# Substitutions in a minibinder against a DUF3575 protein

The target is a DUF3575 domain-containing protein from a Bacteroidota bacterium.

Target sequence: MKKIVLLFFVTILFVDSVKSQEDLKVRNESMNKISFGVNIVPFSLTPISWGLRYPYLYMLNYNRKYRKYNLKSGLEFNYTSRKDEQGYKYVYNGLLGKIGIERVFPVGGKNNFLLGAELIGLTEYWIKYRTYNYGGGISPAWQFFITNNISLTTGITINITPSLEHSKRIEYMDGRFLFITLDYNF

Starting binder: DEDVREYNEGYEEALAELFRLLAKALGTGSVNEAAEILAEIIKIPAEVNDRSFDLQIKLLKEARQ

Backbone model:
């Protein structure tokens, strides 16, 4: 928790040092954004050890401007396998699909604050079992333009995705905690 | 457990390096420099994923003994 707050605090202080750039209105006119990136820190509220699972390591996103919002879509995924010395094969994979909406708040200069909300469907395979979850999440993020068309985005995702295999209980709250993407805006 | 402790220490070092690289990337004005920094950023989570998976397999095998 404190490391998340520290990241946002450092980002805010950095923005203060570069704000006052008002000649960047062109960046808000892009209609499309394609992004590729990684989830750096998986987060779970369960007692499972911090950072032991990476079912959604990579992400590929497409966002399209629609009036004052962006429509979000994306996939997050991972696949890892190992053989041990006895020849047993261990496979671990995950696939997450998301659709949603995000609001862009220009902060000044080359920076935007983004606030997204998304619907999520996911599947994870580990130890002979495949599970399925659905839910929703909120994604505050920060976008920094390197050029008019190329930006970096970093942020967090906080989500609740109960298991479809269990009736009425929320099985876990799971965040795809810290991510970074490289974005092409056009 | 010592294996988990070693993993956690390596994870904390990786996270510190990721913060350093992120701060460097946010200060860049060059697409070439940004691409180089991102290449380094991407390598770190991939390496952590490999170490995490190896640890999970080790713990699973110990639990099955």
């Amino acid at each position: 928790m404190k490391k998340i707050v520290l990241l946002f605090f450092v980002t805010i202080l950095f923005v203060d040092s570069v704000k006052s750039q008002e000649d960047l209105k062109v960046r808000n006119e892009s209609m499309n954004k394609i992004s590729f990136g990684v989830n750096i820190v998986p987060f779970s509220l369960t007692p499972i050890s911090w950072g032991l699972r990476y079912p959604y390591l990579y992400m590929l996103n497409y966002n399209r401007k629609y009036r004052k919002y962006n429509l979000k879509s994306g996939l997050e995924f991972n696949y890892t396998s190992r053989k041990d010395e006895q020849g047993y094969k261990y496979v671990y994979n995950g696939l997450l699909g998301k659709i949603g909406i995000e609001r862009v708040f220009p902060v000044g200069g080359k920076n935007n604050f983004l606030l997204g909300a998304e619907l999520i469907g996911l599947t994870e395979y580990w130890i002979k079992y495949r599970t399925y979850n659905y839910g929703g999440g909120i994604s505050p993020a920060w976008q920094f333009f390197i050029t008019n068309n190329i930006s970096l985005t970093t942020g967090i995702t906080i989500n609740i995705t109960p298991s479809l295999e269990h009736s009425k209980r929320i099985e876990y709250m799971d965040g795809r905690f810290l991510f970074i993407t490289l974005d092409y805006n056009f | 457990d010592e294996d988990v402790r070693e993993y956690n220490e390596g994870y904390e070092e990786a996270l510190a390096e990721l913060f350093r690289l992120l701060a460097k990337a946010l200060g860049t004005g060059s697409v070439n420099e940004a691409a180089e920094i991102l290449a380094e950023i991407i390598k770190i989570p991939a390496e952590v994923n490999d170490r995490s998976f190896d640890l999970q397999i080790k713990l699973l095998k110990e639990a099955r003994q």

All structures and binding outcomes here are computed, not measured.

## N to F at position 8

How does this helix 1 mutant compare with the starting binder?

Prediction: Affinity increases, making it the running best. N8 only grazes target W50, whereas F8 packs against target L52. The added nonpolar contact probably outweighs binder Y7's lost hydrogen bond to target G51.

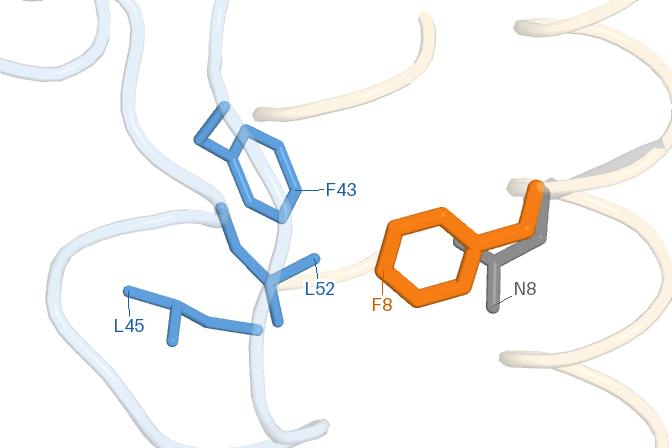
N to F at position 8 near target F43, L45 and L52, with the old side chain gray, the new orange and target residues blue. These views use one predicted model apiece and draw its polar contacts as dashes; the description keeps to bonds found in a majority of the models.

## D to P at position 50

What does proline do here in helix 2?

Prediction: It is predicted to destabilize the complex severely and is dropped. D50 forms salt bridges with target K2 and R82, which proline cannot make. The mutant has no reliable pose, so the cause is uncertain.

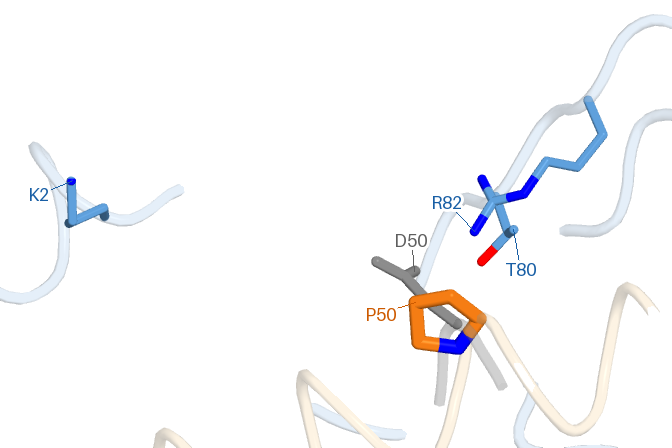
D to P at position 50 near target K2, T80 and R82.

## A to Y at position 34

How does a larger side chain fare here in helix 2?

Prediction: The mutant scores far below the running best. Y34 packs on target I146, which alanine only brushes, while binder P45 loses target Y54. The ring may shift the helix, but the contacts hardly explain so large a drop.

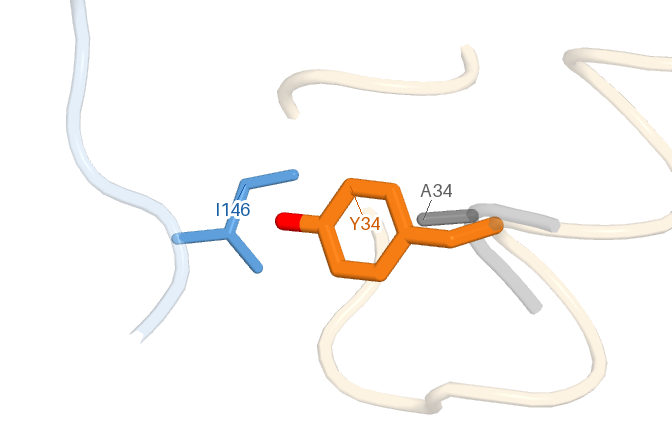
A to Y at position 34 near target I146.

## K to F at position 61

What follows from this substitution late in helix 2?

Prediction: Predicted affinity decreases sharply. K61 pairs with target D84 and hydrogen-bonds to target Q86, a polar patch that probably suits lysine better than an uncharged ring. No dependable pose emerges.

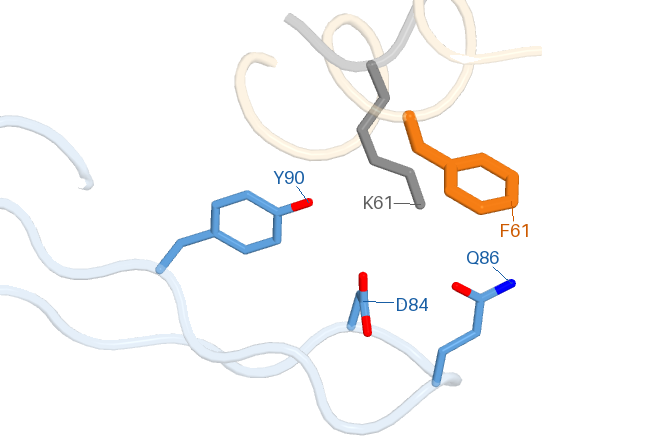
K to F at position 61 near target D84, Q86 and Y90.

## E to A at position 12, I to V at 42, D to P at 50

How does this mutant of both helices fare?

Prediction: It scores far below the running best, without a reliable pose. E12 has no steady contact, and I42 packs on target V5, F9 and V38. Proline at 50, already costly alone, could account for the drop.

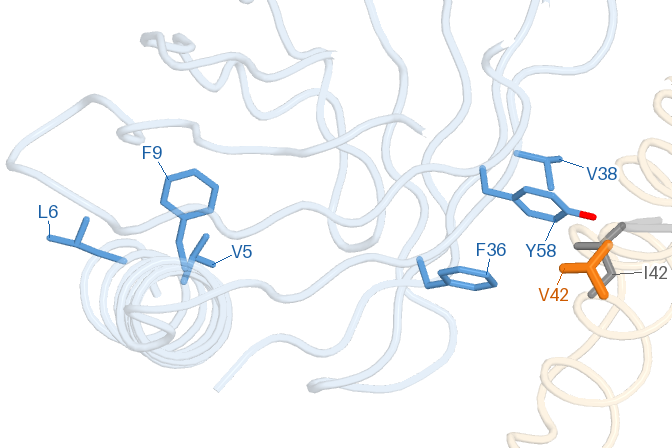
I to V at position 42 near target V5, F9 and V38.

## K to H at position 43

What does this helix 2 substitution do?

Prediction: Predicted affinity is essentially unchanged, and the running best stays. Neither side chain touches the target steadily, which probably explains the tolerance.

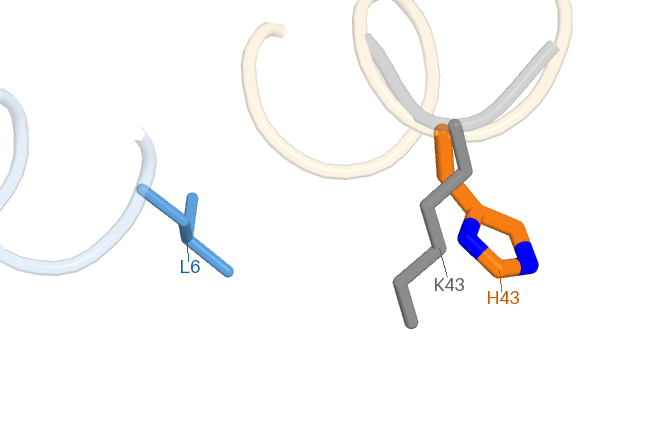
K to H at position 43 near target L6.

## Q to G at position 56

What happens when this helix 2 side chain is removed?

Prediction: The substitution is predicted to destabilize the complex and is dropped. Q56 packs on target L52 and hydrogen-bonds to its backbone. Glycine does neither and may also loosen the helix.

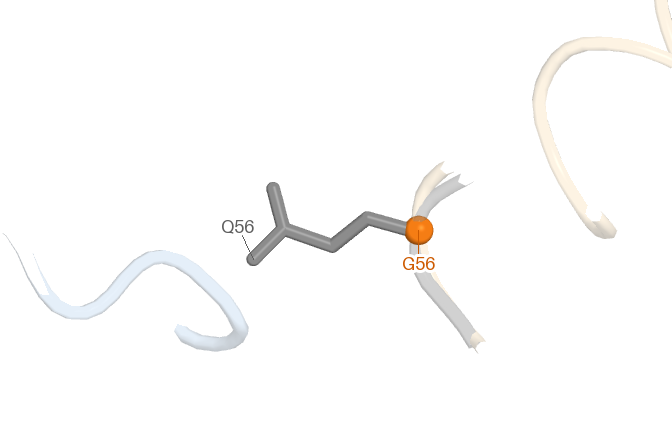
Q to G at position 56, with no target residue near enough to draw.

## L to M at position 38, I to V at 42, F to M at 53

How do these helix 2 substitutions fare together?

Prediction: The mutant scores above the running best and replaces it. M38 keeps target L152 and L182 and adds I180 and T181. M53 keeps target T80, Y92 and W126 and adds R82, Y90 and V91. The smaller V42 retains only target V38. Flexible methionines may fit the strand surfaces better, though no substitution is tested alone.

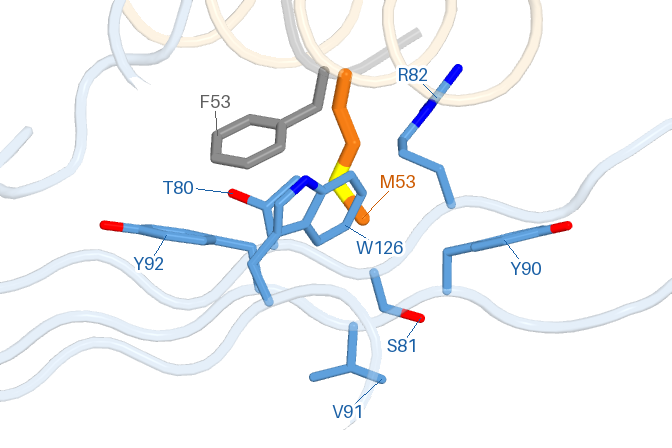
F to M at position 53 near target T80, R82, Y90, Y92 and W126.

## D to P at position 50, alongside M38, V42 and M53

What does proline do in this background?

Prediction: Predicted affinity decreases, so D50 stays. P50 packs on target R82 but cannot form the salt bridge. Binder P45, V48 and N49 also lose target Y54, suggesting a shifted helix that new contacts with target Y56 and Y58 do not make up for.

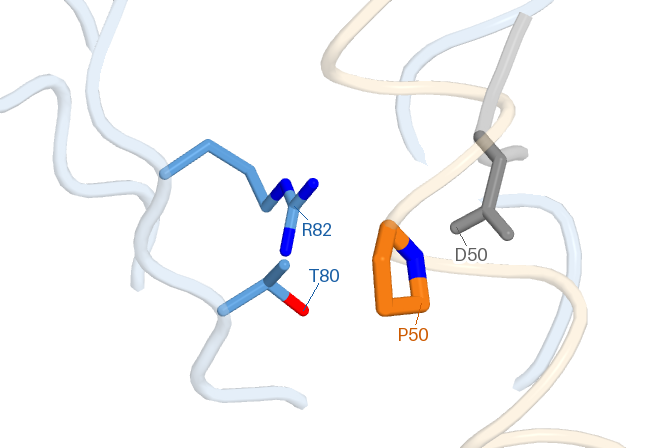
D to P at position 50 near target T80 and R82.

## L to E at position 18, M to S at 53, D to T at 54

How do these polar replacements fare?

Prediction: They score below the running best. E18, in helix 1, puts a charge against nonpolar target I40. S53 keeps only target R82, losing the aromatic cluster, and T54 trades a salt bridge with that arginine for a hydrogen bond. Any of these could contribute.

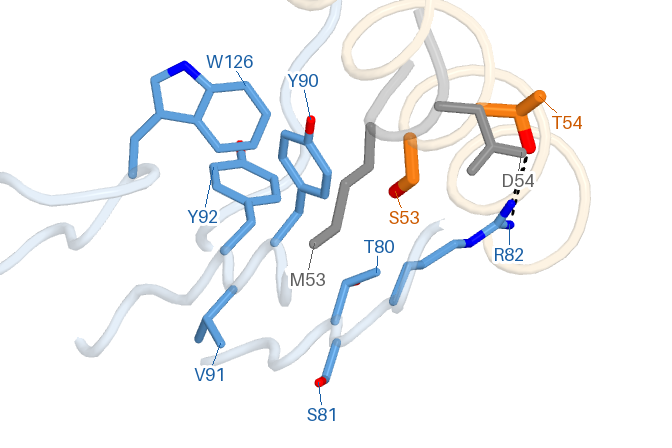
M to S at position 53 and D to T at 54 near target R82, Y90, Y92 and W126.

## A to P at position 34, M to I at 53, I to F at 57

What does this helix 2 combination do?

Prediction: Predicted affinity decreases steeply, and no trustworthy pose remains. A34 barely reaches the target, while M53 and I57 both pack on target Y90. Proline may disrupt the helix, or the reshaped side chains may fit poorly.

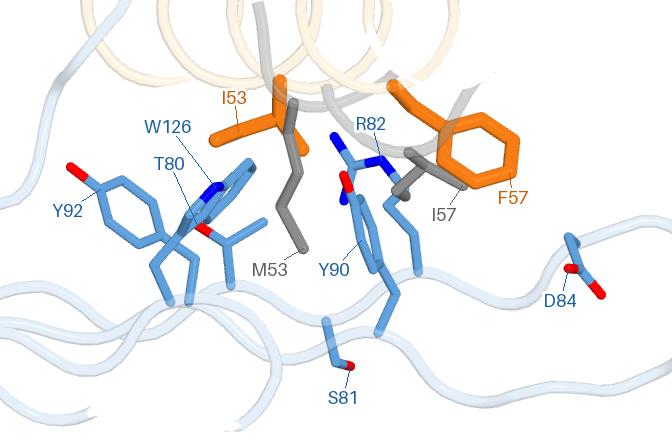
M to I at position 53 and I to F at 57 near target R82, Y90 and W126.

## L to W at position 15, N to Y at 49, K to Y at 61

How do aromatic rings fare at these sites across both helices?

Prediction: They are predicted to destabilize the complex greatly. In the running best, L15 packs on target V41, N49 hydrogen-bonds to target N78 and T80, and K61 pairs with target D84 and E85. Crowding or lost polar bonds are plausible causes, but the pose is too uncertain to tell.

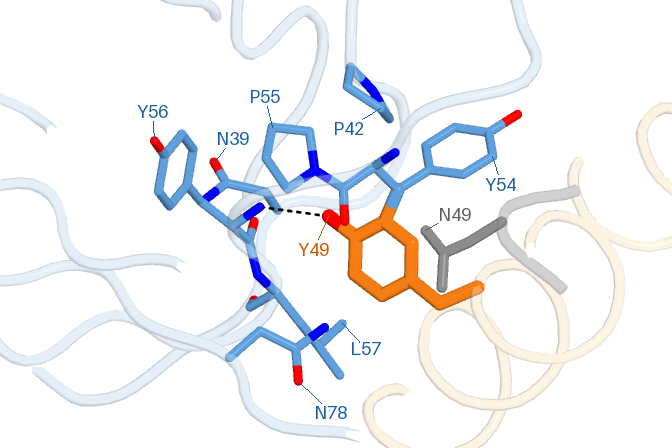
N to Y at position 49 near target Y54, L57 and N78.

## G to Y at position 10, P to L at 45, A to D at 46, D to P at 50

What is the combined effect of these substitutions?

Prediction: Predicted affinity increases, and this mutant becomes the running best. P45 packs only on target Y54, whereas L45 also reaches V38, I40 and L57. D46 hydrogen-bonds to target Y58, which alanine only grazes. Position 10 has no steady contact either way, and P50 again gives up the salt bridge to target R82. Since P50 alone scores lower, its companions probably compensate, perhaps through better packing and a more regular helix at 45.

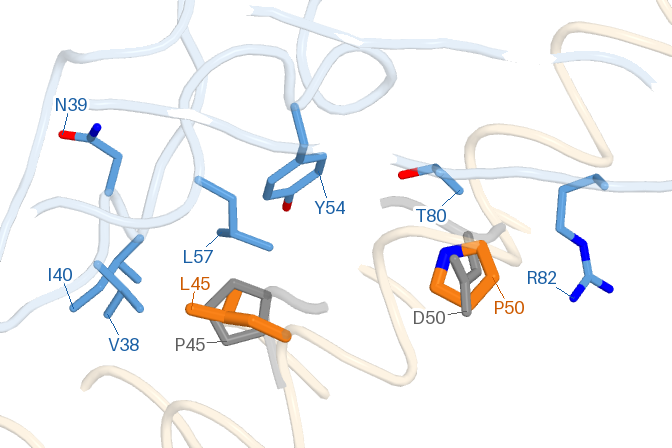
P to L at position 45 and D to P at 50 near target V38, I40, Y54, L57 and R82.

## V to W at position 42, L to V at 45, D to L at 46

How does redistributing bulk along helix 2 fare?

Prediction: The mutant scores below the running best. W42 gains packing on target V38 and Y58, but the shorter V45 merely brushes target N39. L46 touches target Y58 without aspartate's hydrogen bond. These losses probably outweigh the gain.

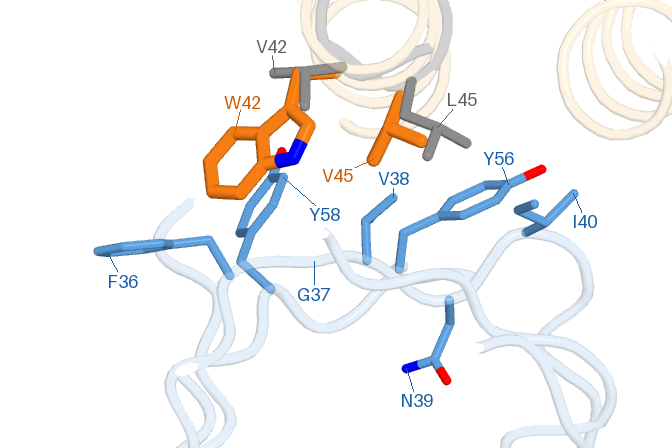
L to V at position 45 and V to W at 42 near target V38, N39, I40 and Y58.

## V to S at position 48, N to M at 49, M to W at 53

What do these helix 2 substitutions do together?

Prediction: Predicted affinity decreases greatly, and the running best stays. S48 loses valine's packing on target Y54. M49 packs on target P55, Y56 and T80 but forfeits the hydrogen bond to T80. W53 keeps methionine's partners and adds target S81, yet binder Y7 and Y11 lose hydrogen bonds, suggesting that the bulk displaces the binder.

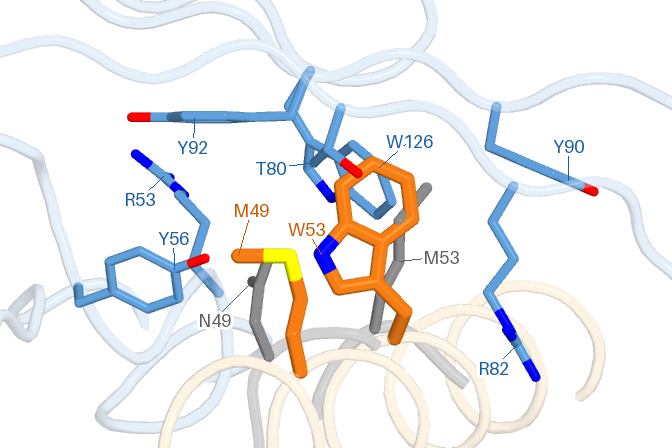
M to W at position 53 and N to M at 49 near target Y56, T80, Y92 and W126.

## What this target wants

The overall best carries F8, Y10, M38, V42, L45, D46, P50 and M53. It scores far above the start, with a confidently modelled interface.

Final binder: DEDVREYFEYYEEALAELFRLLAKALGTGSVNEAAEIMAEIVKILDEVNPRSMDLQIKLLKEARQ

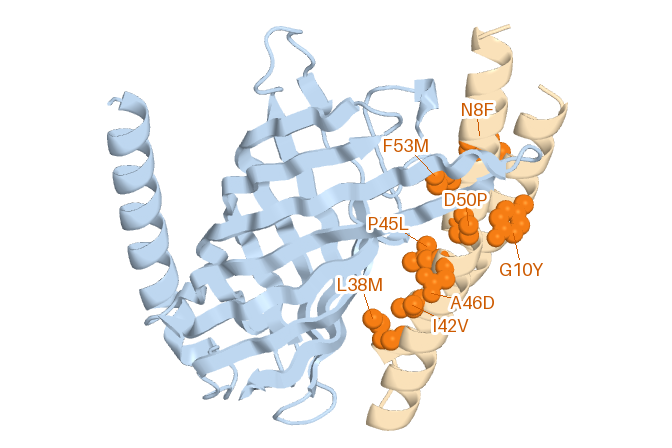
The final complex, with the target pale blue, the binder pale orange and substituted side chains as orange spheres.

The predictions favor nonpolar packing: binder F8 on target L52, binder L45 and V48 around target Y54, binder M38 on target L152 and I180, and binder M53 among target Y90, Y92 and W126. Of these, only F8 is tested alone.

They also favor keeping polar partners matched: binder D46 with target Y58, N49 with T80, D54 with R82, Q56 with the L52 backbone, and K61 with D84 and E85.

They disfavor tyrosine at binder position 34, glycine at 56, rings at 61 and proline at 50 on its own. Mutants that shrink 45 or 53 also score lower, though only in combinations, and added bulk does not reliably help.